Engineer: The target is serine/threonine-protein phosphatase 5 from a fungus of uncertain classification, possibly just one domain of it. The site is a mostly helical surface with adjoining loop residues.

Target sequence: MSSSNETRTSIEIAEEIKKQANTLFAEKKYLKAIEEYTKAIELNPNVPAYYTNRAQCYILTEGYGAAIM

Starting minibinder: SEERARRQVRAIARAAGLREEDADRLFRLFRRVLESVPDEEEQDKVLDIAAYRFLRNLEAGPSPDEALRRVERLIDRYLRR

A model of the two together, with the target as the first chain:
Amino acid sequence: MSSSNETRTSIEIAEEIKKQANTLFAEKKYLKAIEEYTKAIELNPNVPAYYTNRAQCYILTEGYGAAIM
Amino acid sequence: SEERARRQVRAIARAAGLREEDADRLFRLFRRVLESVPDEEEQDKVLDIAAYRFLRNLEAGPSPDEALRRVERLIDRYLRR
């Protein structure tokens, strides 16, 4: 909530951070996106998309596709 | 480390509707990575990619059993490198 909300849940904060990470991903700032997805995971470890989005960053930056895929 | 992997597997299992025995099998595969790869950042990379491939396979139609076998082969290839 963007108005006079005085508290936010860790679930809500994690989603905001994921949106920031998605923006960084779109800008091809993959190492920074990894940092943000990691923060989102720490706040809410129950969202598979956080992990799979971070996986895509790892694939794009580390070349793991050739080694693991 | 083990607790992180367990949390990740629980998230996958809930999202994909995995039976407990399939979730346990996935966790045992993830634990092999933890036992074989000492660097925590490297562990995270391998586990994330394995989870990504597992979920992609389930969406494409393979049974959980086949998807698990494919992840096992992926992990074996990585550890054998």
């Amino acid at each position: 909530m963007s108005s006079s909300n005085e508290t936010r849940t860790s679930i809500e904060i994690a989603e905001e951070i994921k949106k920031q990470a998605n923006t960084l991903f779109a800008e091809k700032k993959y190492l920074k996106a990894i940092e943000e997805y990691t923060k989102a995971i720490e706040l809410n470890p129950n969202v598979p998309a956080y992990y799979t989005n971070r996986a895509q960053c790892y694939i794009l930056t580390e070349g793991y596709g050739a080694a693991i895929m | 480390s083990e607790e992180r992997a367990r949390r990740q597997v629980r998230a996958i299992a809930r999202a994909a509707g995995l039976r407990e025995e399939d979730a346990d099998r996935l966790f045992r595969l993830f634990r092999r990575v933890l036992e074989s790869v000492p660097d925590e950042e490297e562990q995270d990379k391998v586990l994330d990619i394995a989870a990504y491939r597992f979920l992609r396979n389930l969406e494409a139609g393979p049974s959980p059993d086949e998807a698990l076998r494919r992840v096992e082969r992926l992990i074996d290839r990585y550890l054998r490198r």

Analyst: Everything said here about binding, structures and outcomes alike, is computed rather than measured. Each design is compared with the parent, meaning the best design so far.

Engineer: What does L55S do? Binder L55, in helix 3, only grazes target P48 and T52.

Analyst: Predicted affinity is lower. Serine makes no lasting contact, although binder K45 gains a hydrogen bond to target Y64. Leucine may supply useful nonpolar cover or support the helix.

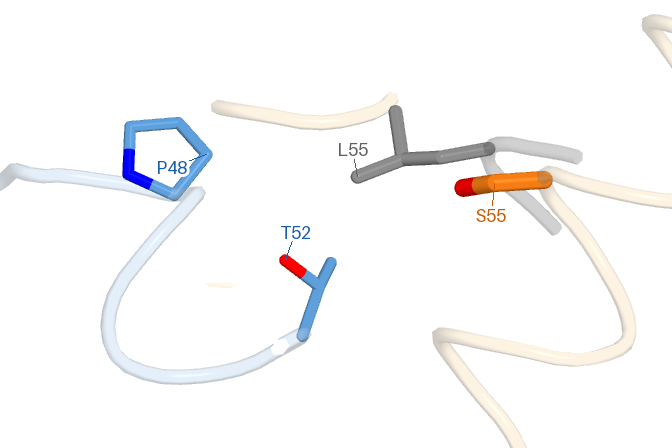
L55S beside target P48 and T52, with the old side chain gray, the new one orange and target residues blue. Throughout, dashed lines are the polar contacts of just the one model drawn; the discussion ignores those that don't recur across predictions.

Engineer: And A11K, in helix 1, where alanine rests against target N46 and P48?

Analyst: This design is expected to be a much weaker binder, and it has no reliable placement on the target. A long, charged side chain probably cannot fit against that loop.

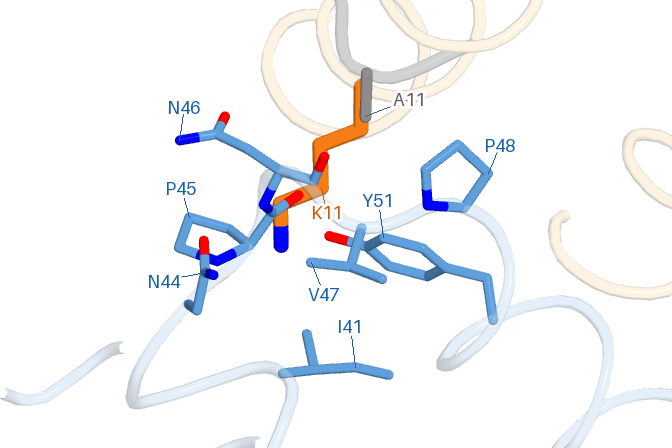
A11K overlaid on the parent's pose, near target N46, P48 and Y51.

Engineer: How about R7W+K45Y+Y78M? Binder R7 touches target P45, and binder Y78 meets target I68. Binder K45 lies against target Y58 and Y64 and forms a salt bridge with E62.

Analyst: Predicted affinity drops, and the binding arrangement is uncertain. No single swap can be blamed.

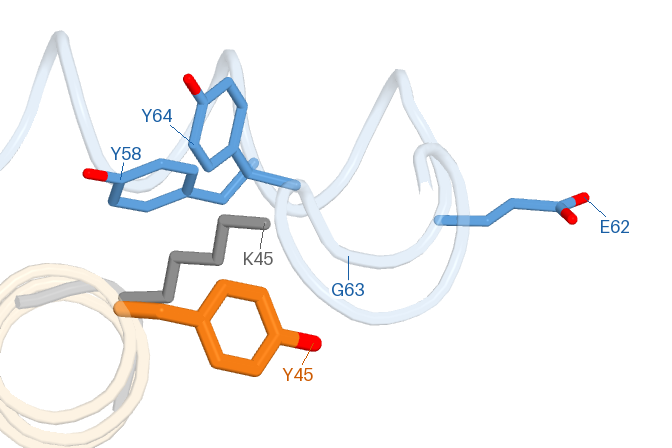
K45Y with target Y58, E62, G63 and Y64.

Engineer: What about K45R alone, keeping the charge that pairs with target E62?

Analyst: It is expected to be a weaker binder. No dependable contacts emerge, but positive charge alone seems insufficient here, so shape may matter.

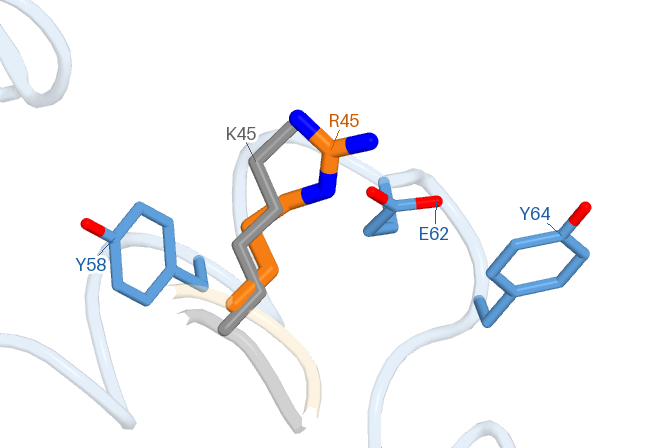
K45R with target Y58, E62 and Y64.

Engineer: Binder Y52, in helix 3, lies across target T52, A55, Q56 and I59. What happens with Y52H?

Analyst: Predicted affinity is far lower, with no trustworthy docking. The smaller, more polar ring probably suits this partly nonpolar patch poorly.

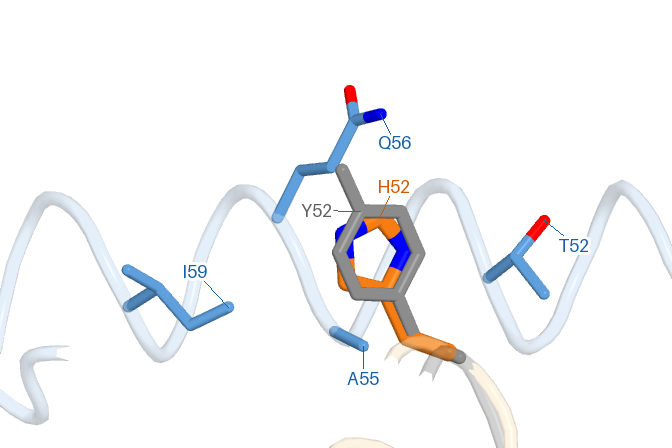
Y52H with target T52, A55, Q56 and I59.

Engineer: What about E41R? That helix 3 glutamate has no lasting target contact.

Analyst: Predicted affinity is higher, so E41R joins the parent. Arginine makes no lasting contact either, so contacts don't explain the gain. Longer-range electrostatics might.

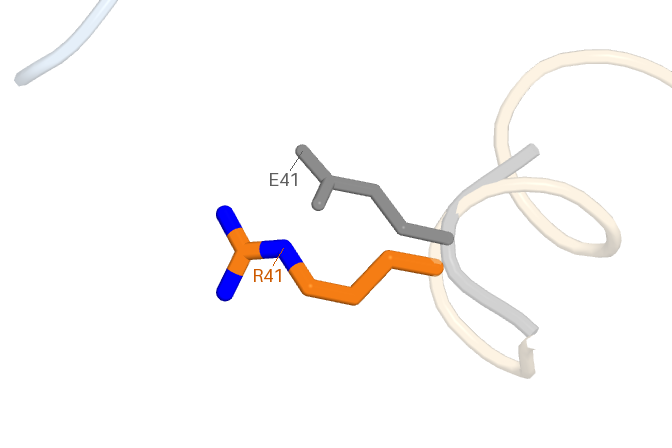
E41R, with no target residue near enough to draw.

Engineer: And A11V, at the alanine touching target N46 and P48?

Analyst: It is expected to be a stronger binder, and the swap is kept. Valine retains those neighbors and reaches target Y51. A small nonpolar addition apparently fills space that cannot take lysine.

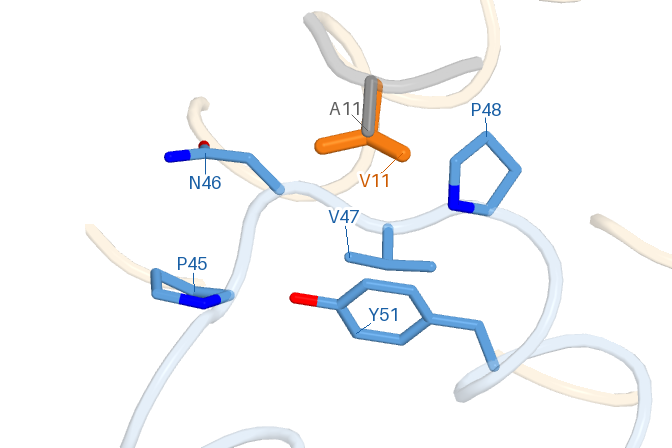
A11V with target N46, P48 and Y51.

Engineer: How does Y52R fare, replacing the ring over target T52, A55, Q56 and I59?

Analyst: Predicted affinity falls sharply, and the binder cannot be placed with confidence. Burying a charge against target A55 and I59 is probably costly.

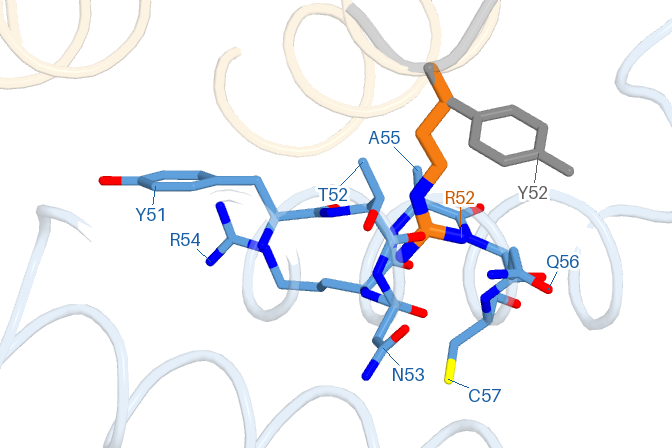
Y52R overlaid on the parent's pose, near target T52, A55 and Q56.

Engineer: Consider R7T+E35R+R53L. Binder R7 touches target P45, binder E35 in helix 2 has no steady partner, and binder R53 brushes target I59, G65 and M69.

Analyst: Predicted affinity is essentially unchanged, so the parent stays. Threonine still meets target P45, the new arginine finds no partner, and leucine contacts target I68. The swaps could be neutral or could offset one another.

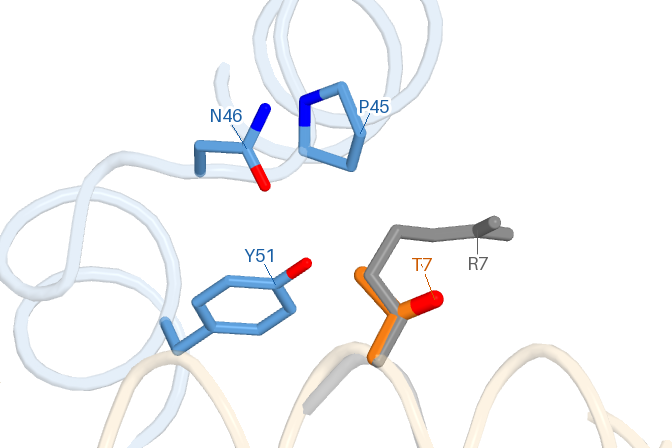
R7T with target P45, N46 and Y51.

Engineer: What of R53A+R77E+R81K? Besides binder R53's light contacts, R77 in helix 4 lies against target M69 and hydrogen-bonds to its backbone, while the binder's terminal R81 grazes target A67.

Analyst: Expect a weaker binder. None of the new residues holds a target contact. Losing the backbone bond or positive charge may contribute, but the effects aren't separated.

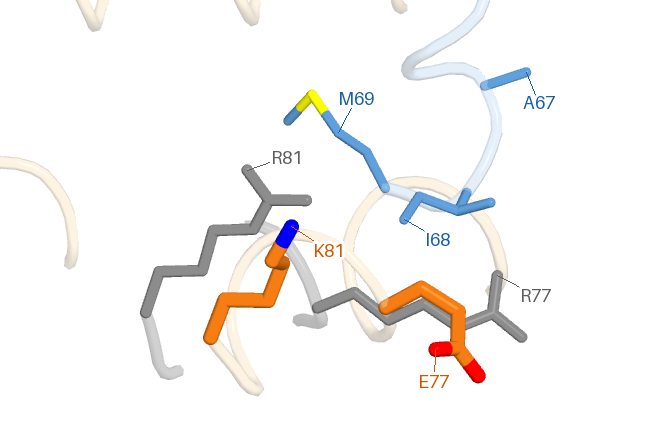
R81K and R77E with target A67, I68 and M69.

Engineer: And D48W? This helix 3 aspartate forms a salt bridge with target R54 and touches A55 and Y58.

Analyst: Predicted affinity is much lower, with no reliable complex. Tryptophan removes the charge pairing and probably crowds the target helix.

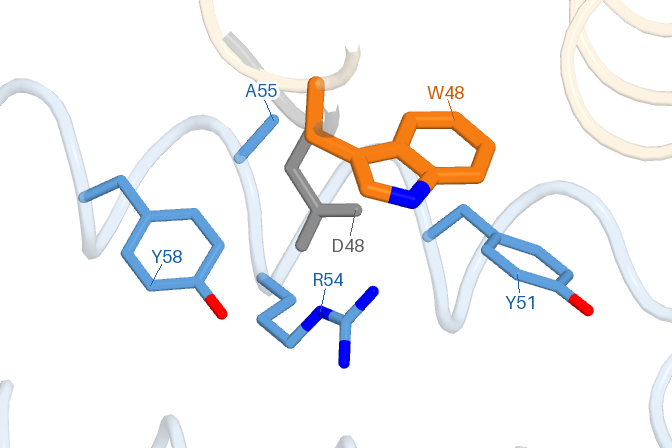
D48W with target Y51, R54, A55 and Y58.

Engineer: Take V11N+R41H+Y52W. Binder V11 meets target N46, P48 and Y51, binder R41 now skims target E35 and Y58, and binder Y52 covers the patch around target A55.

Analyst: This comes out lower in predicted affinity. Asparagine hydrogen-bonds to the backbone of target P45 but loses Y51, histidine skims target Y58, and tryptophan keeps tyrosine's partners. Binder A15 also loses contact with target P48. Poorer helix 1 packing may outweigh the new bond, though any of the swaps could contribute.

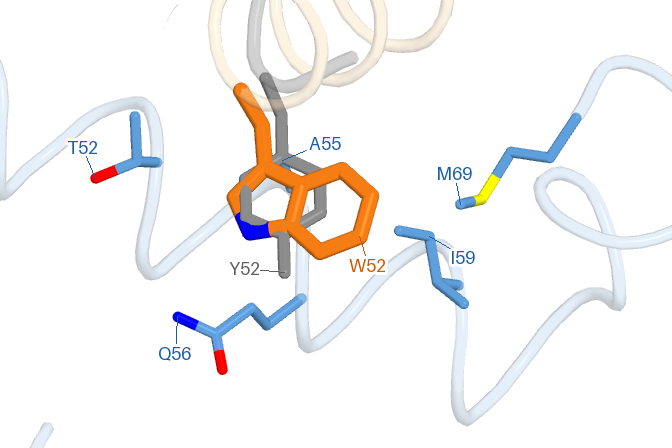
Y52W with target T52, A55, Q56, I59 and M69.

Engineer: What about K45V+D48Q+R77L? The old residues pair with target E62, R54 and the M69 backbone, respectively.

Analyst: It is expected to be a far weaker binder, and its placement is unresolved. The new side chains cannot form those salt bridges or the backbone bond, but which loss matters is unclear.

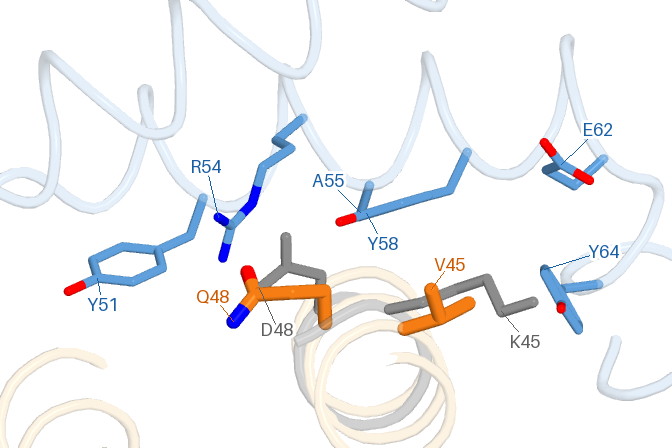
D48Q and K45V with target R54, Y58, E62 and Y64.

Engineer: And R7E alone, where helix 1 meets target P45?

Analyst: Predicted affinity is far lower. Glutamate still touches target P45, so the contacts don't account for it. Since a design carrying threonine here holds level, the negative charge is a plausible cause.

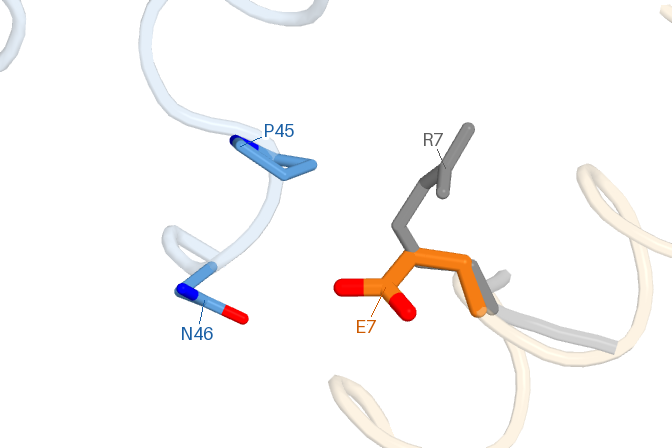
R7E with target P45 and N46.

Engineer: What does K45M do? In this parent, the lysine contacts target Y58 and forms its salt bridge with E62.

Analyst: Predicted affinity rises, and K45M is carried forward. Methionine gives up the bridge and lies against target Y58 and Y64. A flexible, uncharged chain probably suits those rings better than lysine or arginine.

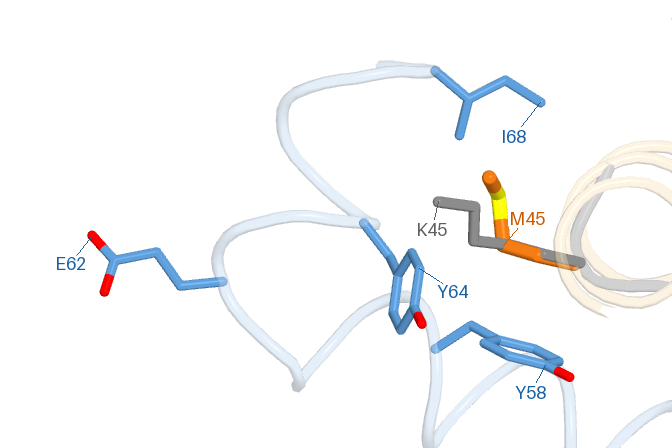
K45M with target Y58, E62, Y64 and I68.

Engineer: And D44L? That helix 3 aspartate forms a salt bridge with target R54.

Analyst: A weaker binder is expected. Leucine still touches target R54 but cannot pair with its charge, which suggests this bridge is useful.

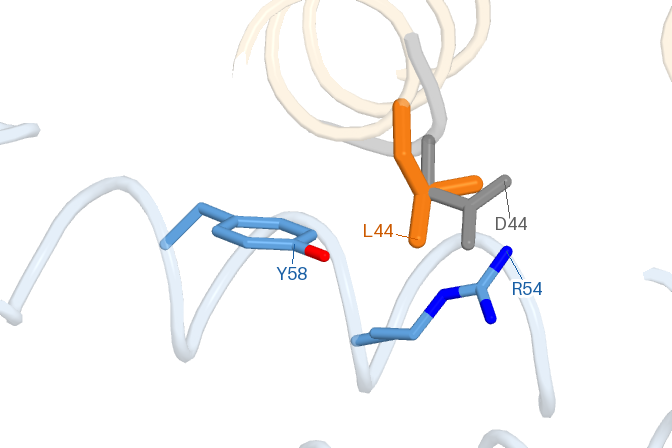
D44L with target R54 and Y58.

Engineer: How about V11Q+D44Q+Y52L? The valine touches target N46, P48 and Y51, the aspartate pairs with target R54, and the tyrosine covers the patch around target A55.

Analyst: Predicted affinity is much lower, with no credible docking. A longer polar residue by the loop and a lost salt bridge are plausible causes, but no swap is isolated.

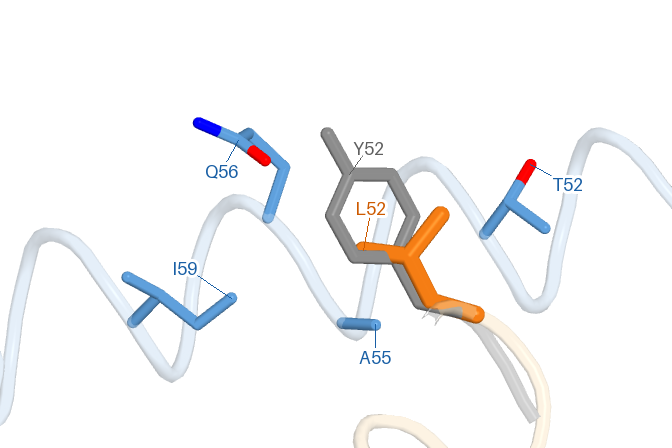
Y52L with target T52, A55, Q56 and I59.

Engineer: And R7T+S36R+Y52L? Binder R7 touches target P45, binder S36 in helix 2 has no steady contact, and binder Y52 spans target T52, A55, Q56 and I59.

Analyst: This is expected to be a stronger binder and becomes the parent. Threonine keeps target P45, arginine has no steady partner, and leucine touches only target T52 and A55. Binder M45 gains target I68, while binder V11 loses target Y51, suggesting a small shift in fit. No swap earns the credit alone, but binder position 52 apparently needs no aromatic ring in this setting.

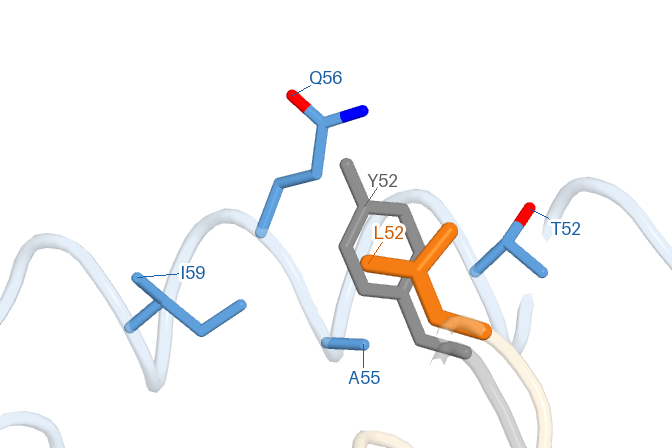
Y52L beside target T52, A55, Q56 and I59.

Engineer: Which design is best overall?

Analyst: That one, carrying R7T+A11V+S36R+E41R+K45M+Y52L. Its predicted affinity is far higher than the starting design's, and its interface is modelled with confidence.

Final sequence: SEERARTQVRVIARAAGLREEDADRLFRLFRRVLERVPDEREQDMVLDIAALRFLRNLEAGPSPDEALRRVERLIDRYLRR

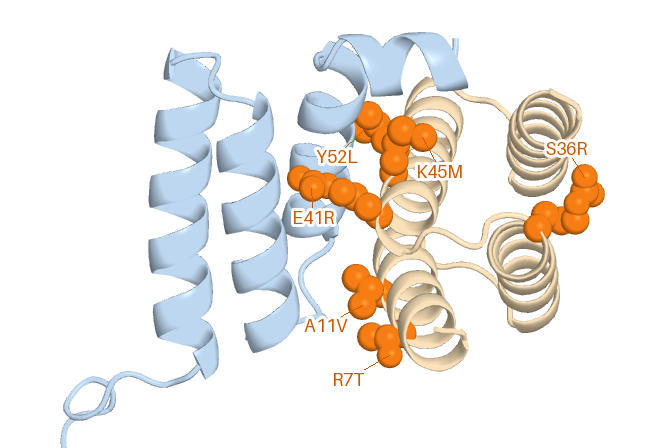
The final complex, with the target pale blue, the binder pale orange and side chains that differ from the start as orange spheres.

Engineer: What does this target want from a binder?

Analyst: The predictions favor nonpolar packing along helix 3, next to acidic partners for target R54. That means methionine at binder position 45 against target Y58, Y64 and I68, leucine or tyrosine at binder position 52 over target T52 and A55, and aspartates at binder positions 44 and 48. In helix 1, they favor a compact valine at position 11 against target N46 and P48.

Binder Q8 and A15 touch target Y51 and P48, respectively, while binder I49, L74 and Y78 gather around target I68, though none is tested alone. Arginine is preferred over glutamate at binder position 41, for reasons the contacts leave open.

On the binder, the predictions argue against glutamate at 7, lysine at 11, arginine at 45, histidine or arginine at 52, serine at 55, and bulky nonpolar replacements for the aspartates facing target R54.